# Minibinder mutations against a Vulcanisaeta carbon-nitrogen hydrolase family protein

Target sequence: MIGGAVYVNINGKNVSVCPMVSEKGLINYSEKIYPSRATGERMGISSGNRLGIVDVNGWRVGCIICVDAMYPELPRLLARHGVDIIINPSSISVDRVPLWRSLGLIRAFENSAYFASAMGTGYKYPDGRDVLGGSFVASPNGEFILTVDLGNEGLFTAIIDYNEIEYARSRRGYVDDLRNNSLSNILVSITNA

Starting binder: MEINIIQFSGDKKDFGGFDSFGFILEPPDSKKSKKILSKEEAKKLFEEDYKKYKEIVEKELKK

A model of the two together, with the target as the first chain:
């Protein structure tokens, strides 16, 4: 299975999609829900409303495109559907790579899922910021199991273990807690002093 | 399971382009004797897969 991000025109609108493909063709896809404001992406790319999930050899896989990962609600929505692996194709400037790695670690931990980010390297944004990669795989138990050095080109393999998923879900139950307790009952009290 | 991360330099004209990075997800293999690919071999393999991938996506998502 191959996942990533491409721009496609769907019914007259340009949308960023993460297609998940096999030898049998297109299996499913995600759309980017919140195109990047900071990079001006919204000037040419429409918001989507689709998150795709596929089952692969007993593993459930979902895709969150780039900056969509900054919206905790989106990875959590995948986790509430039993996603084991969140893939995150990204374009991240070098100055933001530590932030993105921290983000991926937290998204993996809080959702009891693997979080994998693939990043390109070797170019600059128009504003001069370097894009040098920094791809990684974060475990559901708070550890990086793969980090790719900036500027390093290649194919890099992480071995993932479903026992890590089972352990995380059993030990912490964060997603199950939300299923069992409605947030609609939470009182928010605001006082003007 | 294996998550294969692809990180290369490439033509980066469009946001979210898939010509230089991505994922290959493979089933577990207890007999792993993976060939260590050179940078050029890995890039060529990815570019071939990307071309096929793009054709599939364009065919199936463009009506």
């Amino acid at each position: 299975m191959i996942g990533g991000a491409v721009y496609v025109n769907i019914n007259g609108k340009n949308v960023s999609v993460c297609p998940m493909v096999s030898e049998k063709g297109l299996i499913n896809y995600s759309e980017k829900i919140y195109p990047s404001r900071a990079t001006g992406e919204r000037m040419g790319i429409s918001s989507g409303n689709r998150l795709g999930i596929v089952d692969v050899n007993g593993w459930r896989v979902g895709c969150i495109i780039c900056v969509d990962a900054m919206y905790p609600e989106l990875p959590r929505l995948l986790a509430r559907h039993g996603v084991d692996i969140i893939i995150n194709p990204s374009s991240i400037s070098v100055d933001r790579v530590p932030l993105w790695r921290s983000l991926g670690l937290i998204r993996a931990f809080e959702n009891s899922a693997y979080f994998a980010s693939a990043m390109g390297t070797g170019y600059k944004y128009p504003d001069g910021r370097d894009v040098l990669g920094g791809s990684f795989v974060a475990s559901p138990n708070g550890e990086f199991i793969l980090t790719v050095d900036l500027g390093n080109e290649g194919l890099f393999t992480a071995i993932i273990d479903y026992n890590e998923i089972e352990y995380a879900r059993s030990r912490r139950g964060y997603v199950d807690d939300l299923r069992n307790n409605s947030l609609s009952n939470i009182l928010v009290s605001i006082t003007n002093a | 399971m294996e998550i294969n991360i692809i990180q290369f330099s490439g033509d980066k004209k469009d946001f979210g382009g898939f010509d230089s990075f991505g994922f290959i997800l493979e089933p577990p293999d207890s007999k792993k004797s993976k060939k260590i690919l050179s940078k050029e071999e890995a890039k060529k393999l990815f570019e071939e897969d990307y071309k096929k991938y793009k054709e599939i996506v364009e065919k199936e998502l463009k009506k």

All structures and binding effects here were computed, not measured, and may be mistaken.

## p.Gly17Ala + p.Phe21Tyr

Binder loop residue Gly17 grazed target Ala5, while Phe21, on the second strand, packed against target Pro89, Ser90 and Ala118 through Gly120. The predicted classification was affinity-neutral, so the starting design remained the baseline. Ala17 brushed target Tyr7, and Tyr21 kept the same partners, suggesting room for a hydroxyl but no benefit from it.

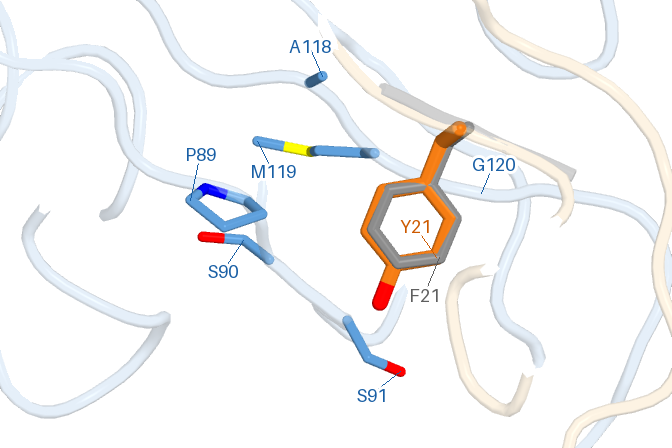
p.Phe21Tyr beside target Pro89, Ser90 and Met119, with the old side chain gray, the new one orange and target residues blue. Throughout, dashed lines are the polar contacts of just the one model drawn; a bond that most other predictions lack is treated as absent in the text.

## p.Phe15Leu + p.Phe18Tyr

These binder loop residues lay against target Tyr7 and Ile2, respectively. Judged against the baseline, the pair conferred essentially no change in predicted binding and was dropped. Leu15 made only glancing contacts and Tyr18 moved to target Ala5, so the original contacts were probably dispensable.

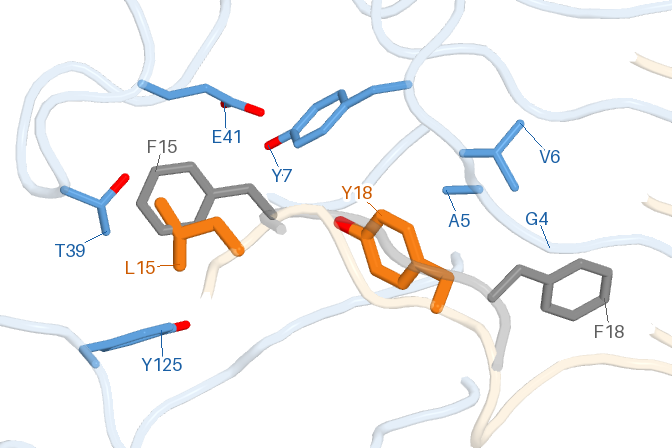
p.Phe15Leu + p.Phe18Tyr near target Ala5, Tyr7, Thr39 and Glu41.

## p.Ile3Met + p.Ile5Ser + p.Gln7Phe

On the binder's first strand, Ile3 contacted target Ala116, Val137 and Ile160, and Ile5 contacted Ala118, Val137 and Leu146. Gln7 hydrogen-bonded to target Gly134, Ser135, Asp149 and Asn152. Set against the baseline, this mutant was a weaker predicted binder and was discarded. It could not be placed reliably. Serine offers little hydrophobic surface and a phenyl ring cannot replace an amide's hydrogen bonds, so either could have contributed.

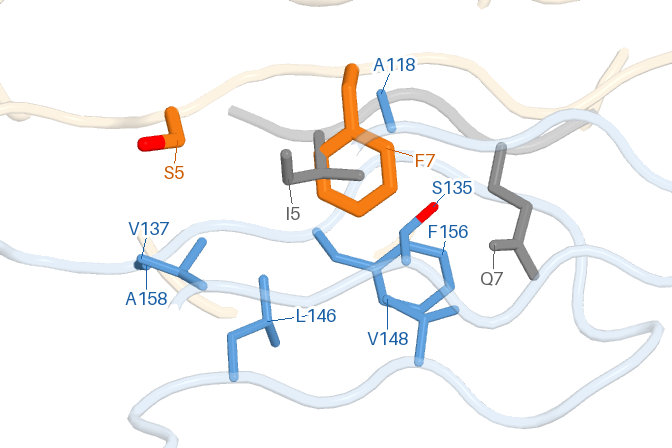
p.Gln7Phe and p.Ile5Ser overlaid on the baseline pose, near target Ser135, Val137 and Val148.

## p.Ile5Tyr + p.Leu25Ser + p.Tyr53Leu

Binder Ile5 occupied the hydrophobic patch around target Val137, second-strand Leu25 touched target Met1 and Val61, and helix residue Tyr53 met target Ile2 and Val21. The mutant was computed to be affinity-reducing and was rejected. No dependable pose emerged. Crowding at position 5 and lost packing at the other sites were plausible but inseparable causes.

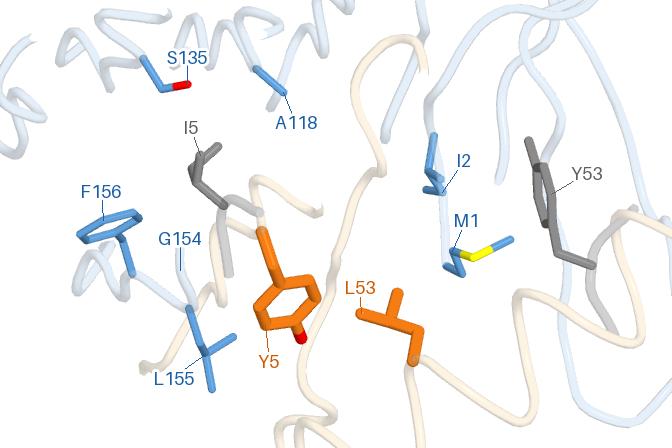
p.Ile5Tyr and p.Tyr53Leu near target Ile2, Ala118 and Phe156.

## p.Phe23Asn + p.Leu25Met

Second-strand binder residue Phe23 rested on target Ile87 through Pro89 and Ala116 through Ala118, while Leu25 paired its backbone with target Met1. Predicted binding was about unchanged, and the baseline stayed. The pose shifted, however: Asn23 made little contact, Met25 reached target Cys66 and Pro89 through Ser91, and binder Leu37 paired with target Tyr7. The rearrangement may have compensated for the missing ring.

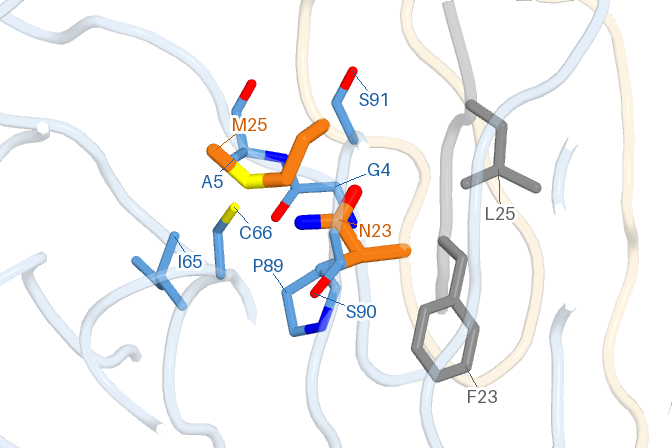
p.Phe23Asn + p.Leu25Met near target Cys66, Pro89 and Ser90, with the old binder overlaid on the new pose.

## p.Ile3Leu + p.Ile5Val

Both binder isoleucines touched target Val137, and their backbones paired with target Ala158 and Phe156. This mutant was modelled as an equivalent binder and was not kept. Leu3 gave up target Ala116 and Val5 gave up Val137, but the pairing survived. Similar aliphatic side chains apparently sufficed.

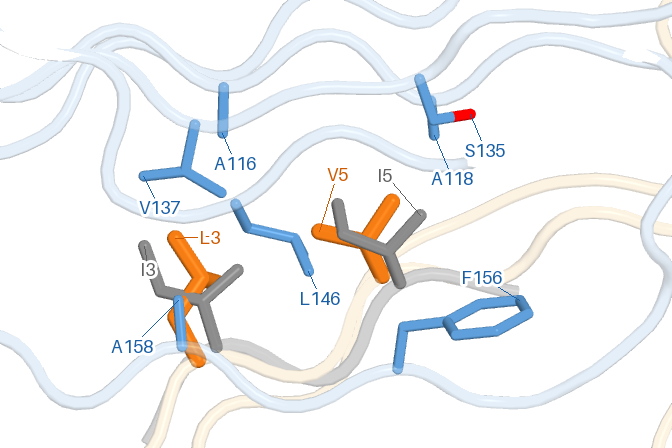
p.Ile3Leu + p.Ile5Val beside target Ala116, Val137 and Leu146.

## p.Phe8Leu + p.Lys52Tyr

Binder loop residue Phe8 lay on target Glu153 and Gly154, with a backbone bond to Thr121. Lys52, on the helix, had no stable target partner. The predicted classification was affinity-enhancing, and this became the baseline.

Leu8 retained the contacts with target Thr121 and Glu153. Tyr52 packed against target Val21 and Glu23 and hydrogen-bonded to the backbone of Ser22 and Glu23, while binder Leu37 gained backbone pairing with target Leu155. Tyrosine's combination of ring and hydroxyl plausibly suited that loop, although neither mutation was tested alone.

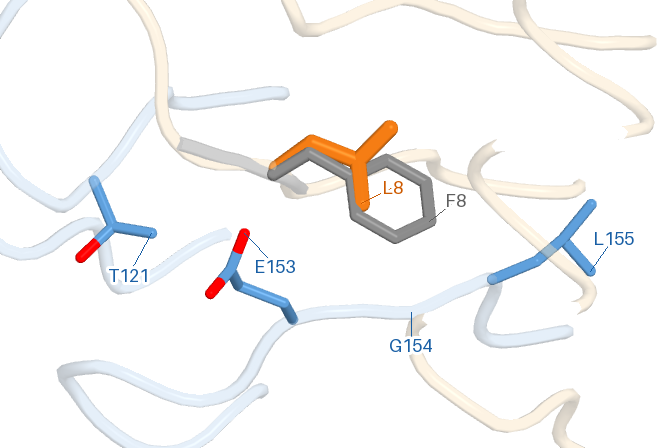
p.Phe8Leu beside target Thr121, Glu153 and Gly154.

## p.Ile3Tyr + p.Ala42Tyr + p.Lys62Gln

Binder Ile3 sat against target Val137 and Ile160, helix residue Ala42 met target Gly154 and Leu155, and Lys62, near the C-terminus, had no lasting contact. Judged against the baseline, these mutations greatly diminished predicted binding and were discarded. The pose was uncertain, but bulky rings replacing smaller packed side chains seemed likelier causes than the change at position 62.

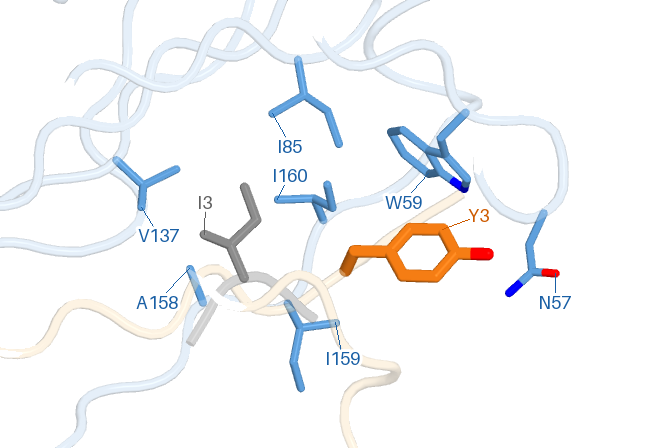
p.Ile3Tyr overlaid on the baseline pose, near target Ile85, Val137 and Ile160.

## p.Glu2Val + p.Phe23Tyr

First-strand binder residue Glu2 touched target Thr157, and Phe23 covered the patch around target Pro89 and Ala116. The mutant was predicted to bind about as well as the baseline, which was retained. Val2 made only light contact. Tyr23 kept most of the packing and added hydrogen bonds to the backbone of target Asn88, Ala116 and Ala118. Burying a hydroxyl costs hydration, which may have offset those bonds.

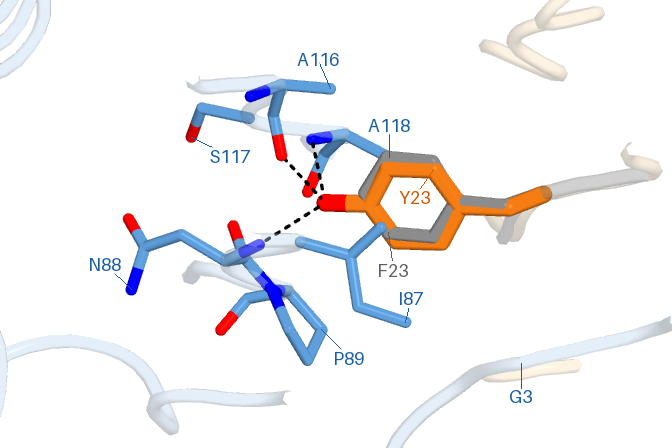
p.Phe23Tyr among target Asn88, Pro89, Ala116 and Ala118.

## p.Glu60Asp + p.Lys62Arg

Binder helix residue Glu60 leaned on target Leu26, while Lys62 was unengaged. The pair was classed as affinity-neutral in the prediction and left behind. Asp60 still reached target Leu26, and Arg62 touched target Val8 and bonded to the Tyr7 backbone. Such peripheral contacts may have been too exposed to add much.

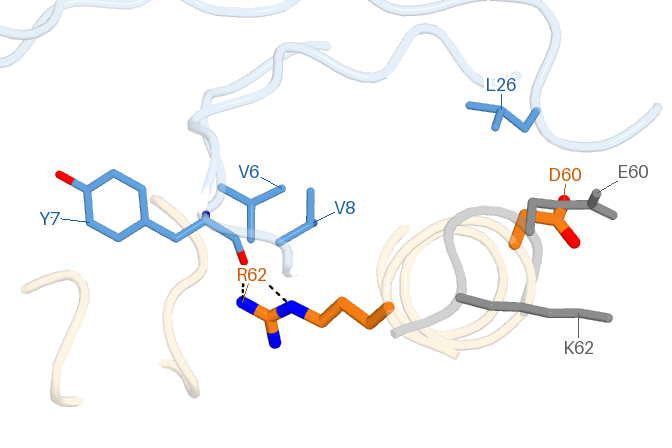
p.Glu60Asp + p.Lys62Arg near target Tyr7, Val8 and Leu26.

## p.Phe18Lys + p.Phe23Asn

In this baseline, binder Phe18 touched target Val6, and Phe23 still covered the target's Pro89 patch. Replacing both diminished predicted binding, so the baseline held. No reliable pose was found. Losing both rings probably removed too much hydrophobic packing, though Asn23 had been tolerated alongside Met25 in a shifted pose.

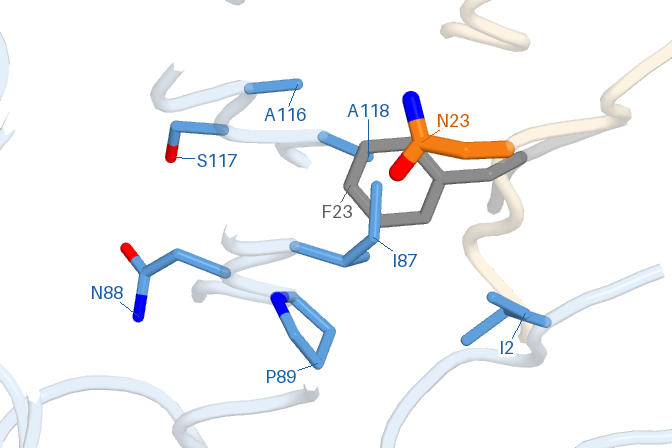
p.Phe23Asn near target Ile87, Pro89 and Ala116.

## p.Gly22Asn + p.Phe23Tyr

Binder Gly22 skimmed target Gly3 and Ala118, next to the well-packed Phe23 on the second strand. The mutant was an equivalent binder by prediction and was not adopted. Asn22 made faint contacts, and Tyr23 left its patch and only brushed target Met1. Binder Ile3 gained target Ile85, but the contacts did not really explain the unchanged outcome.

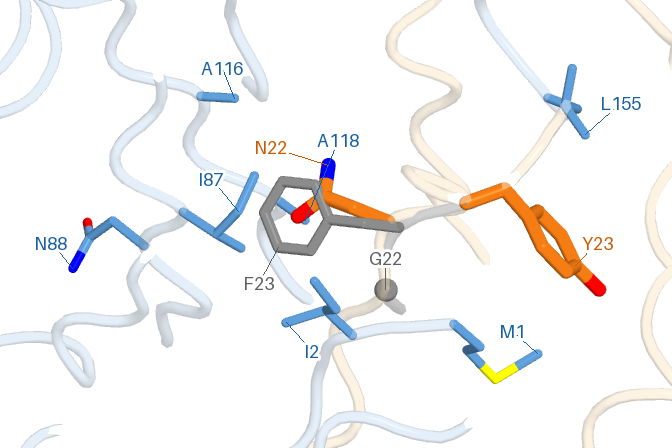
p.Gly22Asn + p.Phe23Tyr near target Met1, Ile2 and Ala118.

## p.Tyr50Leu + p.Ile56Val + p.Lys62Leu

On the binder helix, Tyr50 touched target Ile2, and Ile56 met target Val21, Gly25 and Leu26. Lys62 still lacked a steady partner. This combination was computed to be affinity-enhancing and became the baseline.

Leu50 hardly touched the target, Val56 kept the same partners, and Leu62 packed on target Val8. Binder Phe23 switched its backbone pairing from target Gly3 to Ile2. The added hydrophobic contact or a better seating of the target's N-terminus may have helped, but no single mutation could be credited.

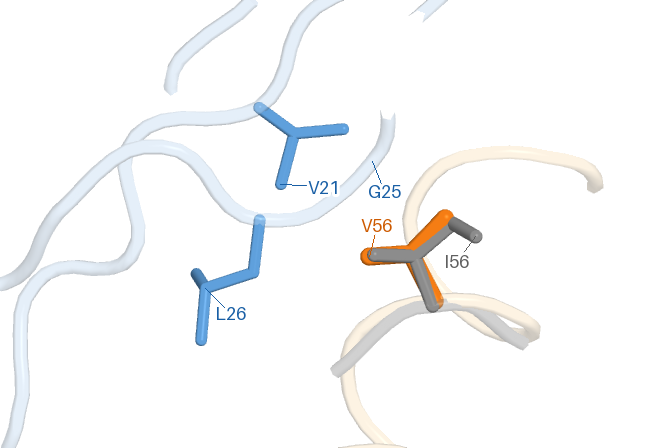
p.Ile56Val against target Val21, Gly25 and Leu26.

## p.Gln7Ile + p.Phe23Tyr + p.Val56Leu

Binder Gln7 held its hydrogen-bond network around target Ser135, Phe23 lay on the target's Pro89 patch, and Val56 contacted target Val21, Gly25 and Leu26. Judged against the baseline, predicted binding fell sharply, and the mutant was rejected.

The pose shifted. Ile7 lost the side-chain hydrogen bonds and paired with target Phe156 instead of Gly154, while binder Met1 moved from target Ile160 to Tyr162, indicating a slipped strand. Leu56 lost target Leu26. Tyr23 bonded to the target backbone as it had in a neutral mutant, making the loss of glutamine the leading suspect.

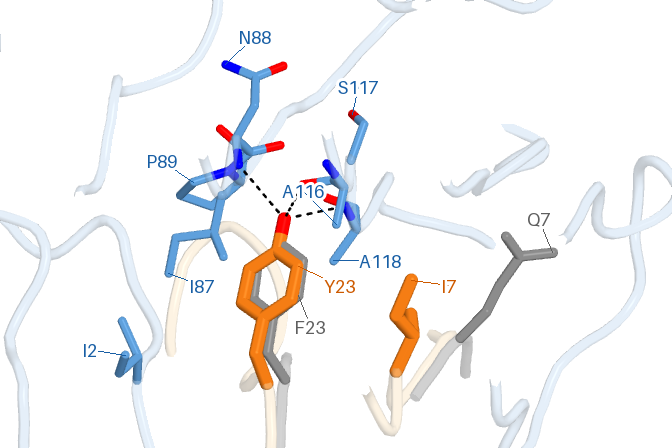
p.Gln7Ile and p.Phe23Tyr, with target Ile2, Asn88, Ala116 and Ala118.

## p.Phe21Lys + p.Leu50Tyr

Binder Phe21 packed on target Gly4, Pro89, Ser90 and Ala118 through Gly120, whereas Leu50 grazed target Met1. Set against the baseline, this mutant was a much weaker predicted binder and was discarded. It had no trustworthy pose. Earlier baselines had carried Tyr50, so the likelier problem was a charged lysine replacing a ring on an uncharged patch.

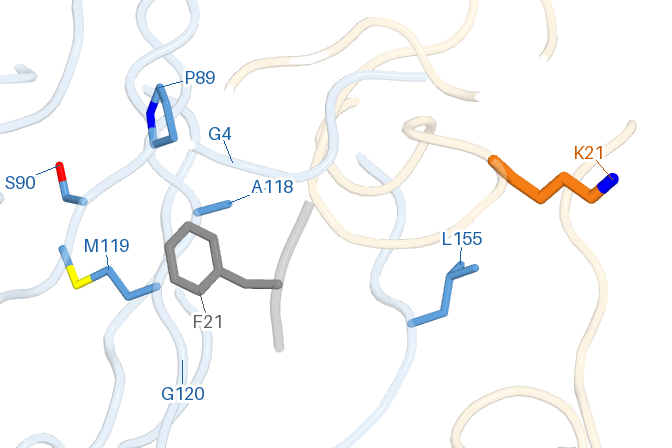
p.Phe21Lys overlaid on the baseline pose, near target Pro89, Ala118 and Met119.

## p.Ile6Phe + p.Asp49Asn

First-strand binder residue Ile6 touched target Leu155, and helix residue Asp49 touched target Met1. The predicted classification was affinity-enhancing, and both mutations were kept. Phe6 stayed on target Leu155 and Asn49 only skimmed Met1, which binder Ile24 now contacted. A broader hydrophobic face or the removal of a charge may have helped, though the contacts gave no clear explanation.

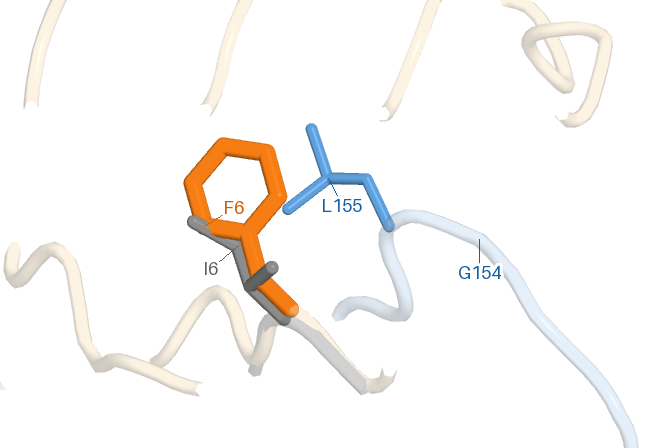
p.Ile6Phe beside target Gly154 and Leu155.

## The final design

The best design carried p.Ile6Phe + p.Phe8Leu + p.Asp49Asn + p.Tyr50Leu + p.Lys52Tyr + p.Ile56Val + p.Lys62Leu. It was predicted to bind far better than the starting design, with a confidently modelled interface.

Final binder: MEINIFQLSGDKKDFGGFDSFGFILEPPDSKKSKKILSKEEAKKLFEENLKYYKEVVEKELLK

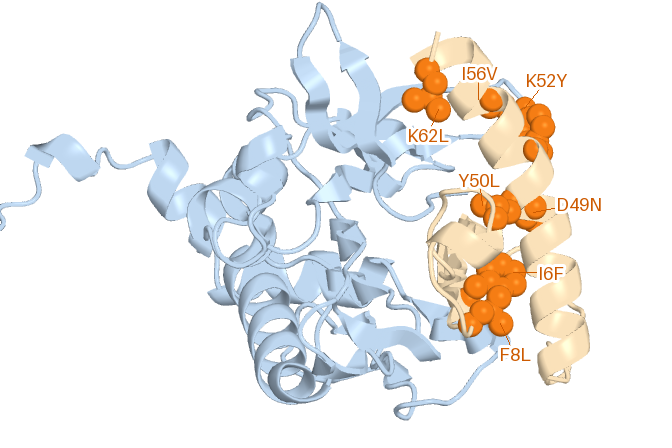
The final complex, with the target pale blue, the binder pale orange and side chains that differ from the start as orange spheres.

## What this target wants from a binder

The predictions favored a first binder strand paired along target Gly154 to Ile160, with medium-sized aliphatic residues at positions 3 and 5 and glutamine at 7 to hydrogen-bond around target Ser135. On the second strand, they favored aromatic rings at 21 and 23 over target Pro89 and Ala118. Tyrosine offered no evident advantage over phenylalanine there, and position 23 was more forgiving than its packing suggested.

The predicted gains came in combinations that left those anchors intact. The resulting design had Phe6 on target Leu155, Tyr52 and Tyr53 packing near target Val21 and bonding to backbone, and aliphatic residues at 56, 61 and 62 against target Val21, Leu26 and Val8.

The predictions argued against tyrosine at binder positions 3, 5 or 42, serine at 5 or 25, hydrophobic replacements for Gln7, and lysine at 18 or 21. Each appeared only alongside other mutations, so these remain inferences.